# Minibinder mutations against a phage gp6-like head-tail connector protein

The target is a phage gp6-like head-tail connector protein.

Target sequence: MTDLVTVYEYKDAEGMRGEKDDDRLGVIVPQVSDLVKKYCGTSFVDYFSTNKVETFNIDDLFTQVIILSESPVTAVDKVEERTAYSEAYSELTTSNYEYYFDSAADGVVRTTKNGEKRSWAKGMGAVRITYNAGYASTPRDLQLAIHDLITYYMKDEHKMRQSLGGASLQNQGTSGNRNSTDFPDHIKRVLDLHRVVI

Starting binder: HRRDDRERRAVAYLLTRMKHMYRRMSRRAKGGGSNEMYELYKRFLRLLRQMFENGASIDELIELVEEFFEELEEIARR

Co-folded model of the target and the binder:
């Protein structure tokens, strides 16, 4: 897993000199990266150079297209199918016209050698796809938001915000499953532009 | 109007949102409904890209994405 920014990049952007804060930054920088990826629902950078292997359940006999979960898809390296849960995967190839990657839609379409659409095999984990997606480096507007978020945690402002934002025992006790974030509004606005989860 | 990096990123967000709308709704479709939804999704992707290239506002593109979701819901109800 790749951090969205480095300690060096943060220090350079903030004009920090010396090594006084390096140990604390070494903890906070990866934590902020993980938090941003979880909030946005995407890894951004983890699969640009390293393959993702994603499996798909096919629930009916009519499914012809599989949509890959990471965006943007940059390459599809391997498409595998099995006809039953107990069977080994068979590799499909474009040279045999067994699938088509629709790059405009990030969709993998099952085909025949005549180029016609057909259904995927039905079953649990019936299809396994190996591919690359995302960005070589963190998008620049996201980098700026991440730097601000690192500063926010370095100054312990999140603790002050929790105290002022009504993180009382009553609120925690009543909902139990509150999914609100405590990001500052400026940062949240930028993160929301990159968010892929509902 | 000149397209800046913020507008390009907003369109990338909208395209990704449409992808995930399709992904979620297609799992709930029966019979050939998921394939009908895929053809709808491709049509709306093309339209969104054409409108962006022709200077449509981001607000107009958002309205298109909302229209896409409504049509997906209609197919899912069948």
């Amino acid at each position: 897993m790749t951090d969205l920014v480095t300690v060096y990049e943060y220090k350079d952007a903030e004009g920090m000199r010396g090594e006084k804060d390096d140990d604390r930054l070494g903890v906070i920088v990866p934590q902020v990266s993980d938090l941003v990826k979880k909030y946005c629902g995407t890894s951004f950078v983890d699969y640009f150079s390293t393959n993702k292997v994603e499996t798909f359940n096919i629930d009916d006999l009519f499914t012809q297209v599989i949509i890959l979960s990471e965006s943007p898809v940059t390459a599809v390296d391997k498409v595998e199918e099995r006809t039953a849960y107990s069977e080994a995967y068979s590799e499909l190839t474009t040279s045999n016209y067994e699938y088509y990657f629709d790059s405009a839609a990030d969709g993998v379409v099952r085909t025949t050698k005549n180029g016609e659409k057909r259904s995927w095999a039905k079953g649990m984990g019936a299809v396994r796809i190996t591919y690359n997606a995302g960005y070589a480096s963190t998008p620049r507007d996201l980098q700026l938001a991440i730097h601000d978020l690192i500063t926010y945690y370095m100054k312990d402002e999140h603790k002050m915000r929790q105290s002022l934002g009504g993180a009382s025992l009553q609120n925690q006790g009543t909902s139990g499953n509150r999914n609100s974030t405590d990001f500052p509004d400026h940062i949240k606005r930028v993160l929301d532009l990159h968010r892929v989860v509902i | 109007h000149r397209r800046d990096d913020r507008e390009r990123r907003a369109v990338a967000y909208l395209l990704t949102r449409m992808k995930h709308m399709y992904r979620r709704m297609s799992r709930r479709a029966k019979g050939g409904g998921s394939n009908e939804m895929y053809e709808l999704y491709k049509r709306f992707l093309r339209l969104l890209r054409q409108m962006f290239e022709n200077g449509a506002s981001i607000d107009e593109l958002i309205e298109l994405v909302e229209e896409f979701f409504e049509e997906l819901e209609e197919i899912a109800r069948r």

All structures and binding outcomes here are computed predictions, not measurements.

## Y13I and K19F

Together, Y13I and K19F leave predicted binding about level with the starting design, which remains the reference. Binder Ile13 touches target Leu193, as the tyrosine does. Binder Lys19, also on helix 1, forms a salt bridge with target Asp106 and hydrogen bonds to Ser71 and the Leu68 and Glu70 backbone. Phenylalanine instead rests against target Ala105 and Asp106. The pose shifts, and new contacts from binder His20 to target His194 and Arg195 may offset the lost bonds.

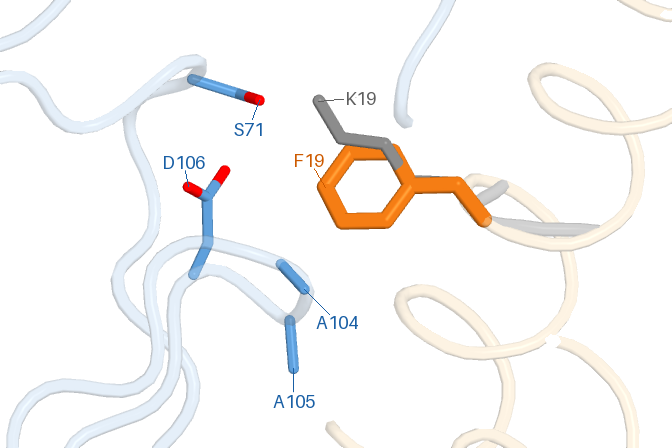
K19F near target Ser71, Ala105 and Asp106, with the old binder overlaid on the new pose (old side chain gray, new orange, target blue). Here and below, any dashes link polar atoms that lie close in one sampled model; the description keeps to bonds found in a majority of the models.

## Y13H and Y38R

The Y13H and Y38R mutant is a far poorer predicted binder, and the model cannot place it reliably. In the reference, binder Tyr38 on helix 2 covers target Val65, Ile67 and Ala105 and hydrogen-bonds to Asp102. Charged arginine probably suits this largely nonpolar patch badly, though Y13H may contribute.

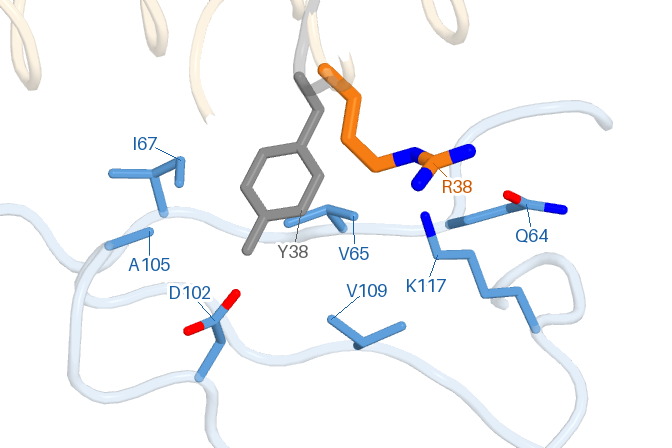
Y38R overlaid on the reference pose, near target Val65, Ile67, Asp102 and Ala105.

## R9K and R23E

With R9K and R23E, computed binding drops steeply and no dependable pose emerges. Binder Arg23 normally pairs with target Glu54 and hydrogen-bonds to the Ile67 backbone, so glutamate would face a like charge. That seems more disruptive than R9K, which retains a positive charge for target Asp141, but neither mutation is tested alone.

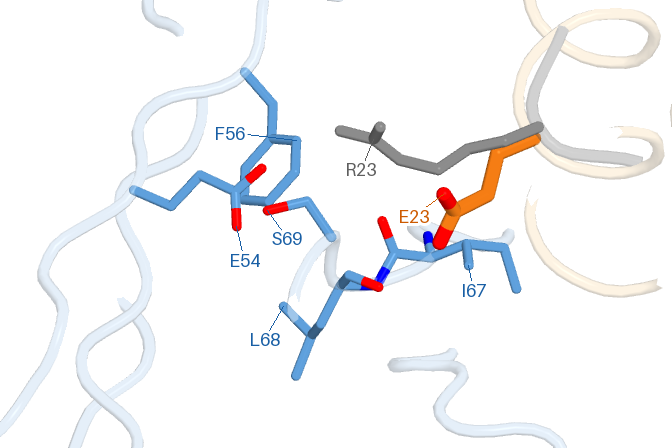
R23E overlaid on the reference pose, near target Glu54, Ile67 and Ser69.

## R23F and N35F

R23F with N35F is expected to hurt. Binder Phe23 still lies against target Ile67 and Ser69 but cannot make arginine's polar bonds. Binder Phe35 touches target Gln64 and Lys117, giving up asparagine's hydrogen bond to the Phe62 backbone. The binder also shifts, and its Lys19 loses its bonds to the target backbone.

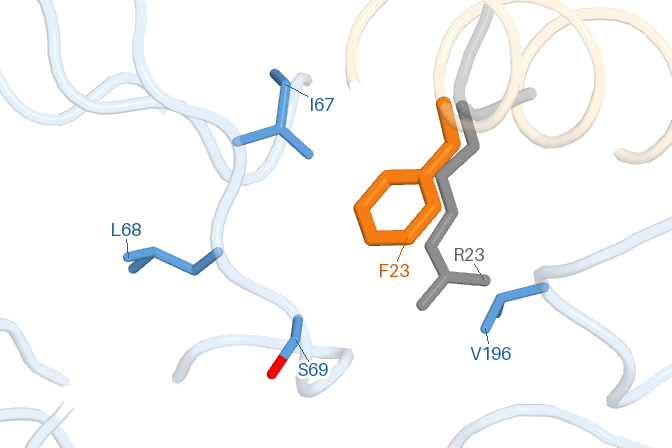
R23F near target Ile67 and Ser69, with the old binder overlaid on the new pose.

## Y38L

Y38L alone brings a large predicted loss, leaving the binder's placement uncertain. Leucine is nonpolar but shorter than tyrosine and has no hydroxyl for target Asp102. Hydrophobicity alone therefore seems insufficient: the site probably needs the broad ring, the hydrogen bond or both.

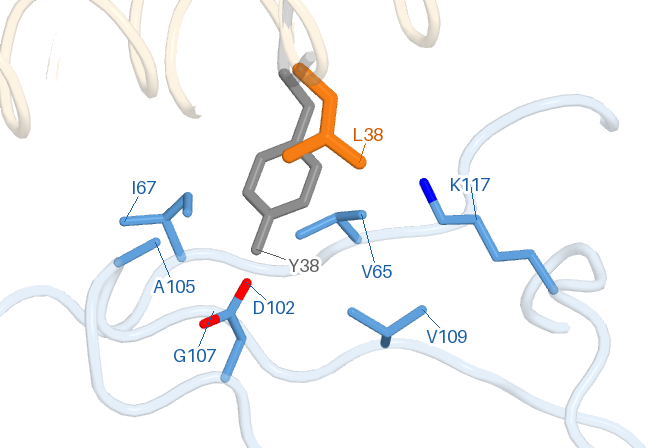
Y38L overlaid on the reference pose, near target Val65, Ile67 and Asp102.

## R23I and N35H

A mutant carrying R23I and N35H is less likely to bind, by the model. Binder Ile23 keeps contact with target Ile67 but loses the Glu54 salt bridge. Binder His35 only grazes target Lys117, without the bond to Phe62. Again, nonpolar contact appears not to make up for lost polar bonds.

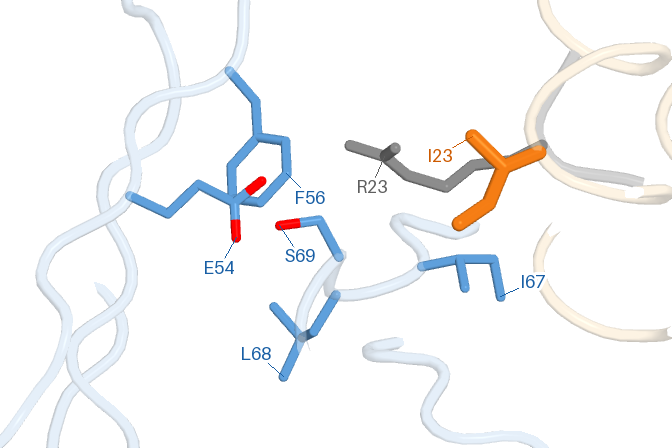
R23I beside target Glu54, Ile67 and Ser69.

## Y22V

Y22V gives a predicted gain and becomes the reference. Valine, like tyrosine, sits against target Ile67. Elsewhere, binder His20 trades target Ser69 for Val197, binder Tyr38 reaches target Gly107, and binder Tyr41 loses its hydrogen bond to target Ala105. The smaller side chain may let its neighbors settle while preserving the nonpolar contact.

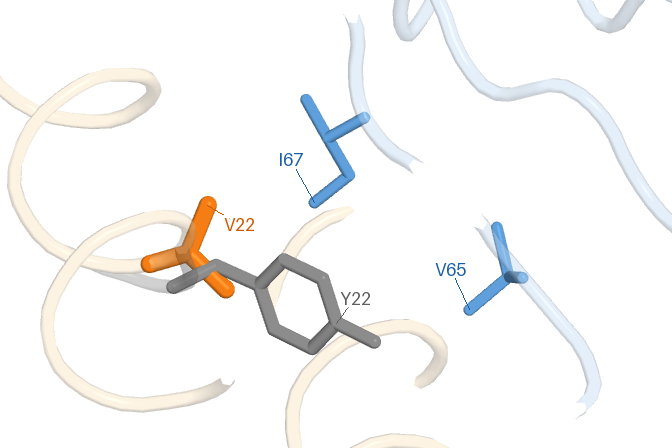
Y22V beside target Val65 and Ile67.

## K19D and R23H

Adding K19D and R23H makes a much poorer predicted binder, with no trustworthy pose. Binder Asp19 would put a negative charge near target Asp106, while binder His23 is shorter than arginine and mostly neutral, a poor partner for target Glu54. Both salt bridges are probably lost.

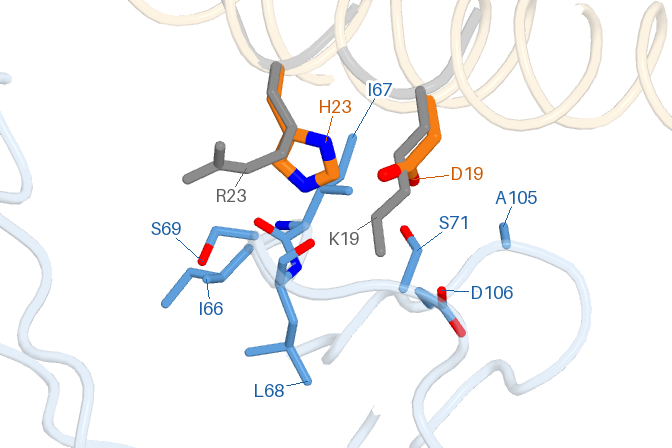
K19D and R23H overlaid on the reference pose, near target Ile67, Ser71 and Asp106.

## T16Q and M21E

Computed binding goes up with T16Q and M21E, and both join Y22V in the reference. Binder Gln16 contacts target Val196, as threonine does. Binder Met21 only brushes target Ile198, and glutamate there has no lasting target contact. These contacts do not explain the gain.

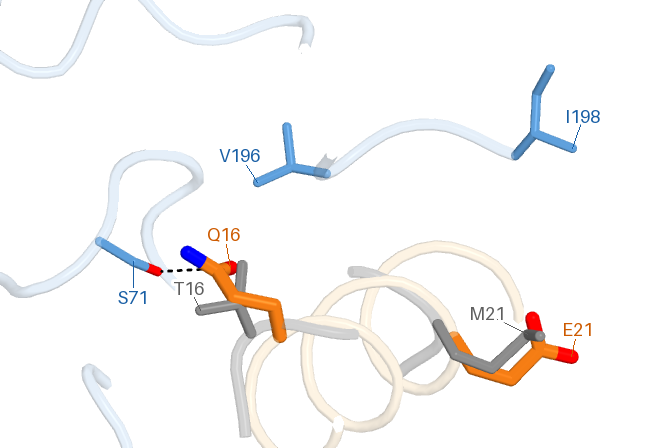
T16Q and M21E with target Ser71, Val196 and Ile198.

## R23Q and R49W

R23Q plus R49W is expected to hurt badly, and the model finds no convincing arrangement. Binder Gln23 can donate hydrogen bonds but lacks the charge to pair with target Glu54. R49W removes the arginine that bonds to the backbone of target Ala104. Either could be responsible.

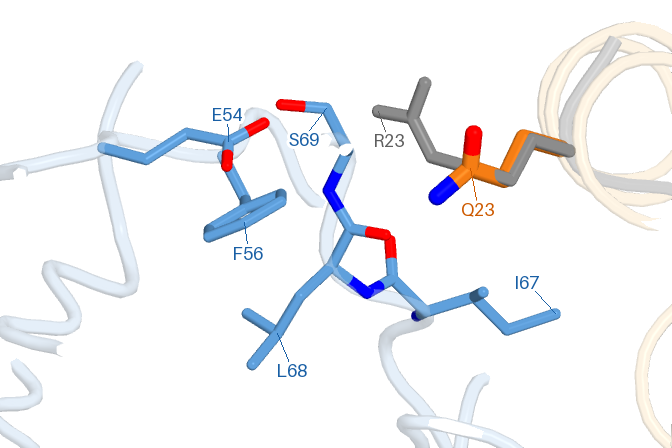
R23Q overlaid on the reference pose, near target Glu54, Ile67 and Ser69.

## Y13I and I62R

Combining Y13I and I62R yields a better predicted binder, and both are carried forward. Binder residue 13 moves from target Leu193 to His194 and Val196. Binder Gln16 gains a hydrogen bond to target Tyr135, and binder Arg17 bonds to the target backbone at Asp192 and Arg195, although binder Arg9 loses its salt bridge to target Asp141. Binder Arg62, on helix 3, makes no persistent target contact, so Y13I may drive the rearrangement, but no mutant isolates it.

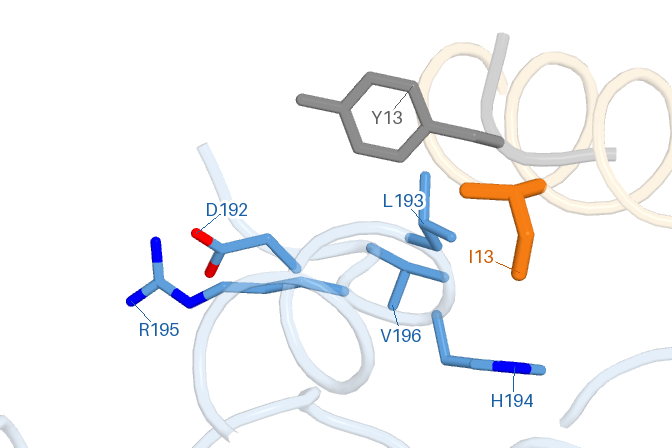
Y13I beside target Leu193, His194 and Val196.

## R9F and I13E

R9F and I13E cause a large predicted loss. Binder Phe9 touches target Asp141 and Leu193, losing arginine's hydrogen bond to Tyr135. Binder Glu13 leaves target His194 and Val196 for Leu193 and Asp192, where like charges may repel. New hydrogen bonds form, but those from binder Gln16 to target Tyr135 and binder Arg17 to target Asp192 disappear.

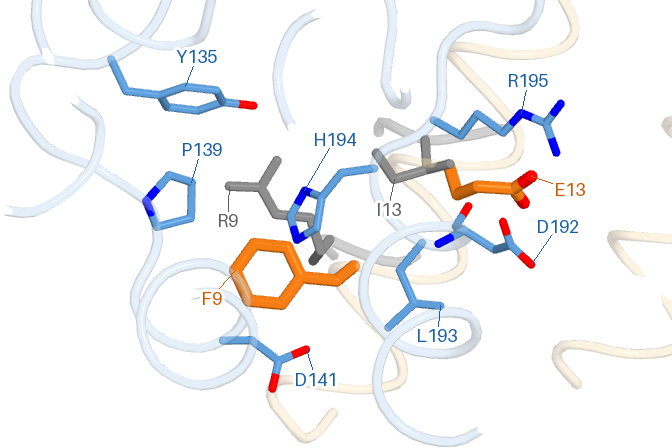
R9F and I13E with target Tyr135, Asp141, Asp192 and Leu193.

## K19I

By the model, the K19I mutant is far less likely to bind, and its pose is unresolved. Isoleucine cannot supply lysine's hydrogen bonds or its salt bridge with target Asp106. Yet phenylalanine, equally unable, is tolerated alongside Y13I in the starting design, perhaps because its ring supports a shifted pose that branched isoleucine cannot.

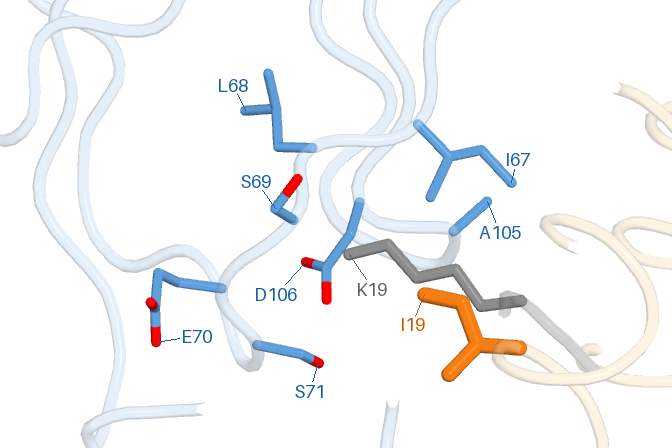
K19I overlaid on the reference pose, near target Leu68, Glu70, Ser71 and Asp106.

## R9S and K42V

Predicted binding is essentially unchanged by R9S and K42V, and neither is kept. Binder Ser9 loses the bond to target Tyr135 and only skims His194. Binder Val42 gives up lysine's salt bridge with target Asp102. These interactions seem dispensable, although a restored hydrogen bond from binder Tyr41 to target Ala105 may compensate.

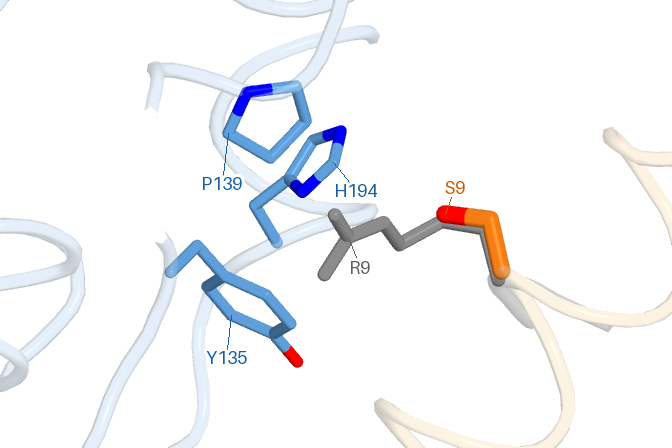
R9S beside target Tyr135, Pro139 and His194.

## E39V and K42F

E39V and K42F send computed binding sharply down. The salt bridges from binder Glu39 to target Lys117 and binder Lys42 to target Asp102 vanish, and neither replacement holds a target contact. Binder Ile13, Val22 and Asn35 also lose contacts. Since the previous mutant tolerates losing Lys42, the likelier cause is the missing glutamate, the bulky phenylalanine or losing both bridges together.

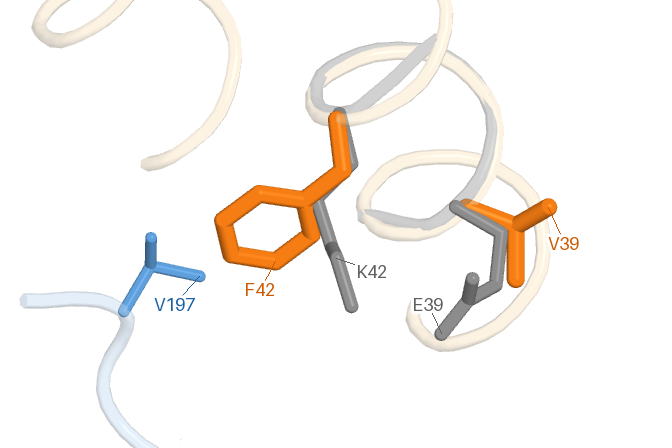
K42F and E39V with target Val197, the old binder overlaid on the new pose.

## The final design

The best design carries Y13I, T16Q, M21E, Y22V and I62R. It is a far better predicted binder than the start, with a confidently modelled interface.

Final binder: HRRDDRERRAVAILLQRMKHEVRRMSRRAKGGGSNEMYELYKRFLRLLRQMFENGASIDELRELVEEFFEELEEIARR

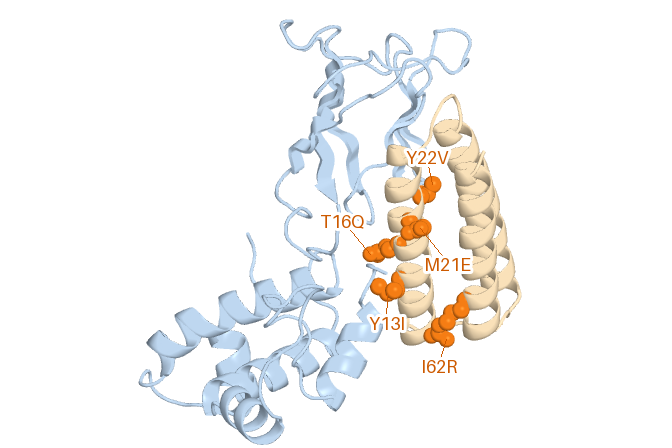
The final complex, with the target pale blue, the binder pale orange and the mutated side chains as orange spheres.

## What the predictions favor

The predictions favor a binder that covers the nonpolar patch at target Val65, Ile67 and Ala105 and pairs with the surrounding charges. Binder Tyr38 offers a ring to the patch and a hydroxyl to target Asp102. Binder Lys19 and Arg23 provide long, positive side chains that reach target Asp106 and Glu54 and bond to nearby backbone. Single mutants support binder Tyr38 and Lys19. Every mutant lacking binder Arg23 fares worse, though each carries a second mutation.

Compact nonpolar side chains are favored at binder position 22, against target Ile67, and probably at binder position 13, against target His194 and Val196. Paired mutants also suggest keeping binder Gln16, Asn35 and Glu39 as polar partners, while binder positions 9 and 42 tolerate smaller residues.

The changes to avoid, by the model, are acidic residues at binder positions 13, 19 and 23, which lie near target carboxylates, leucine or arginine in place of binder Tyr38, and making binder positions 39 and 42 nonpolar together.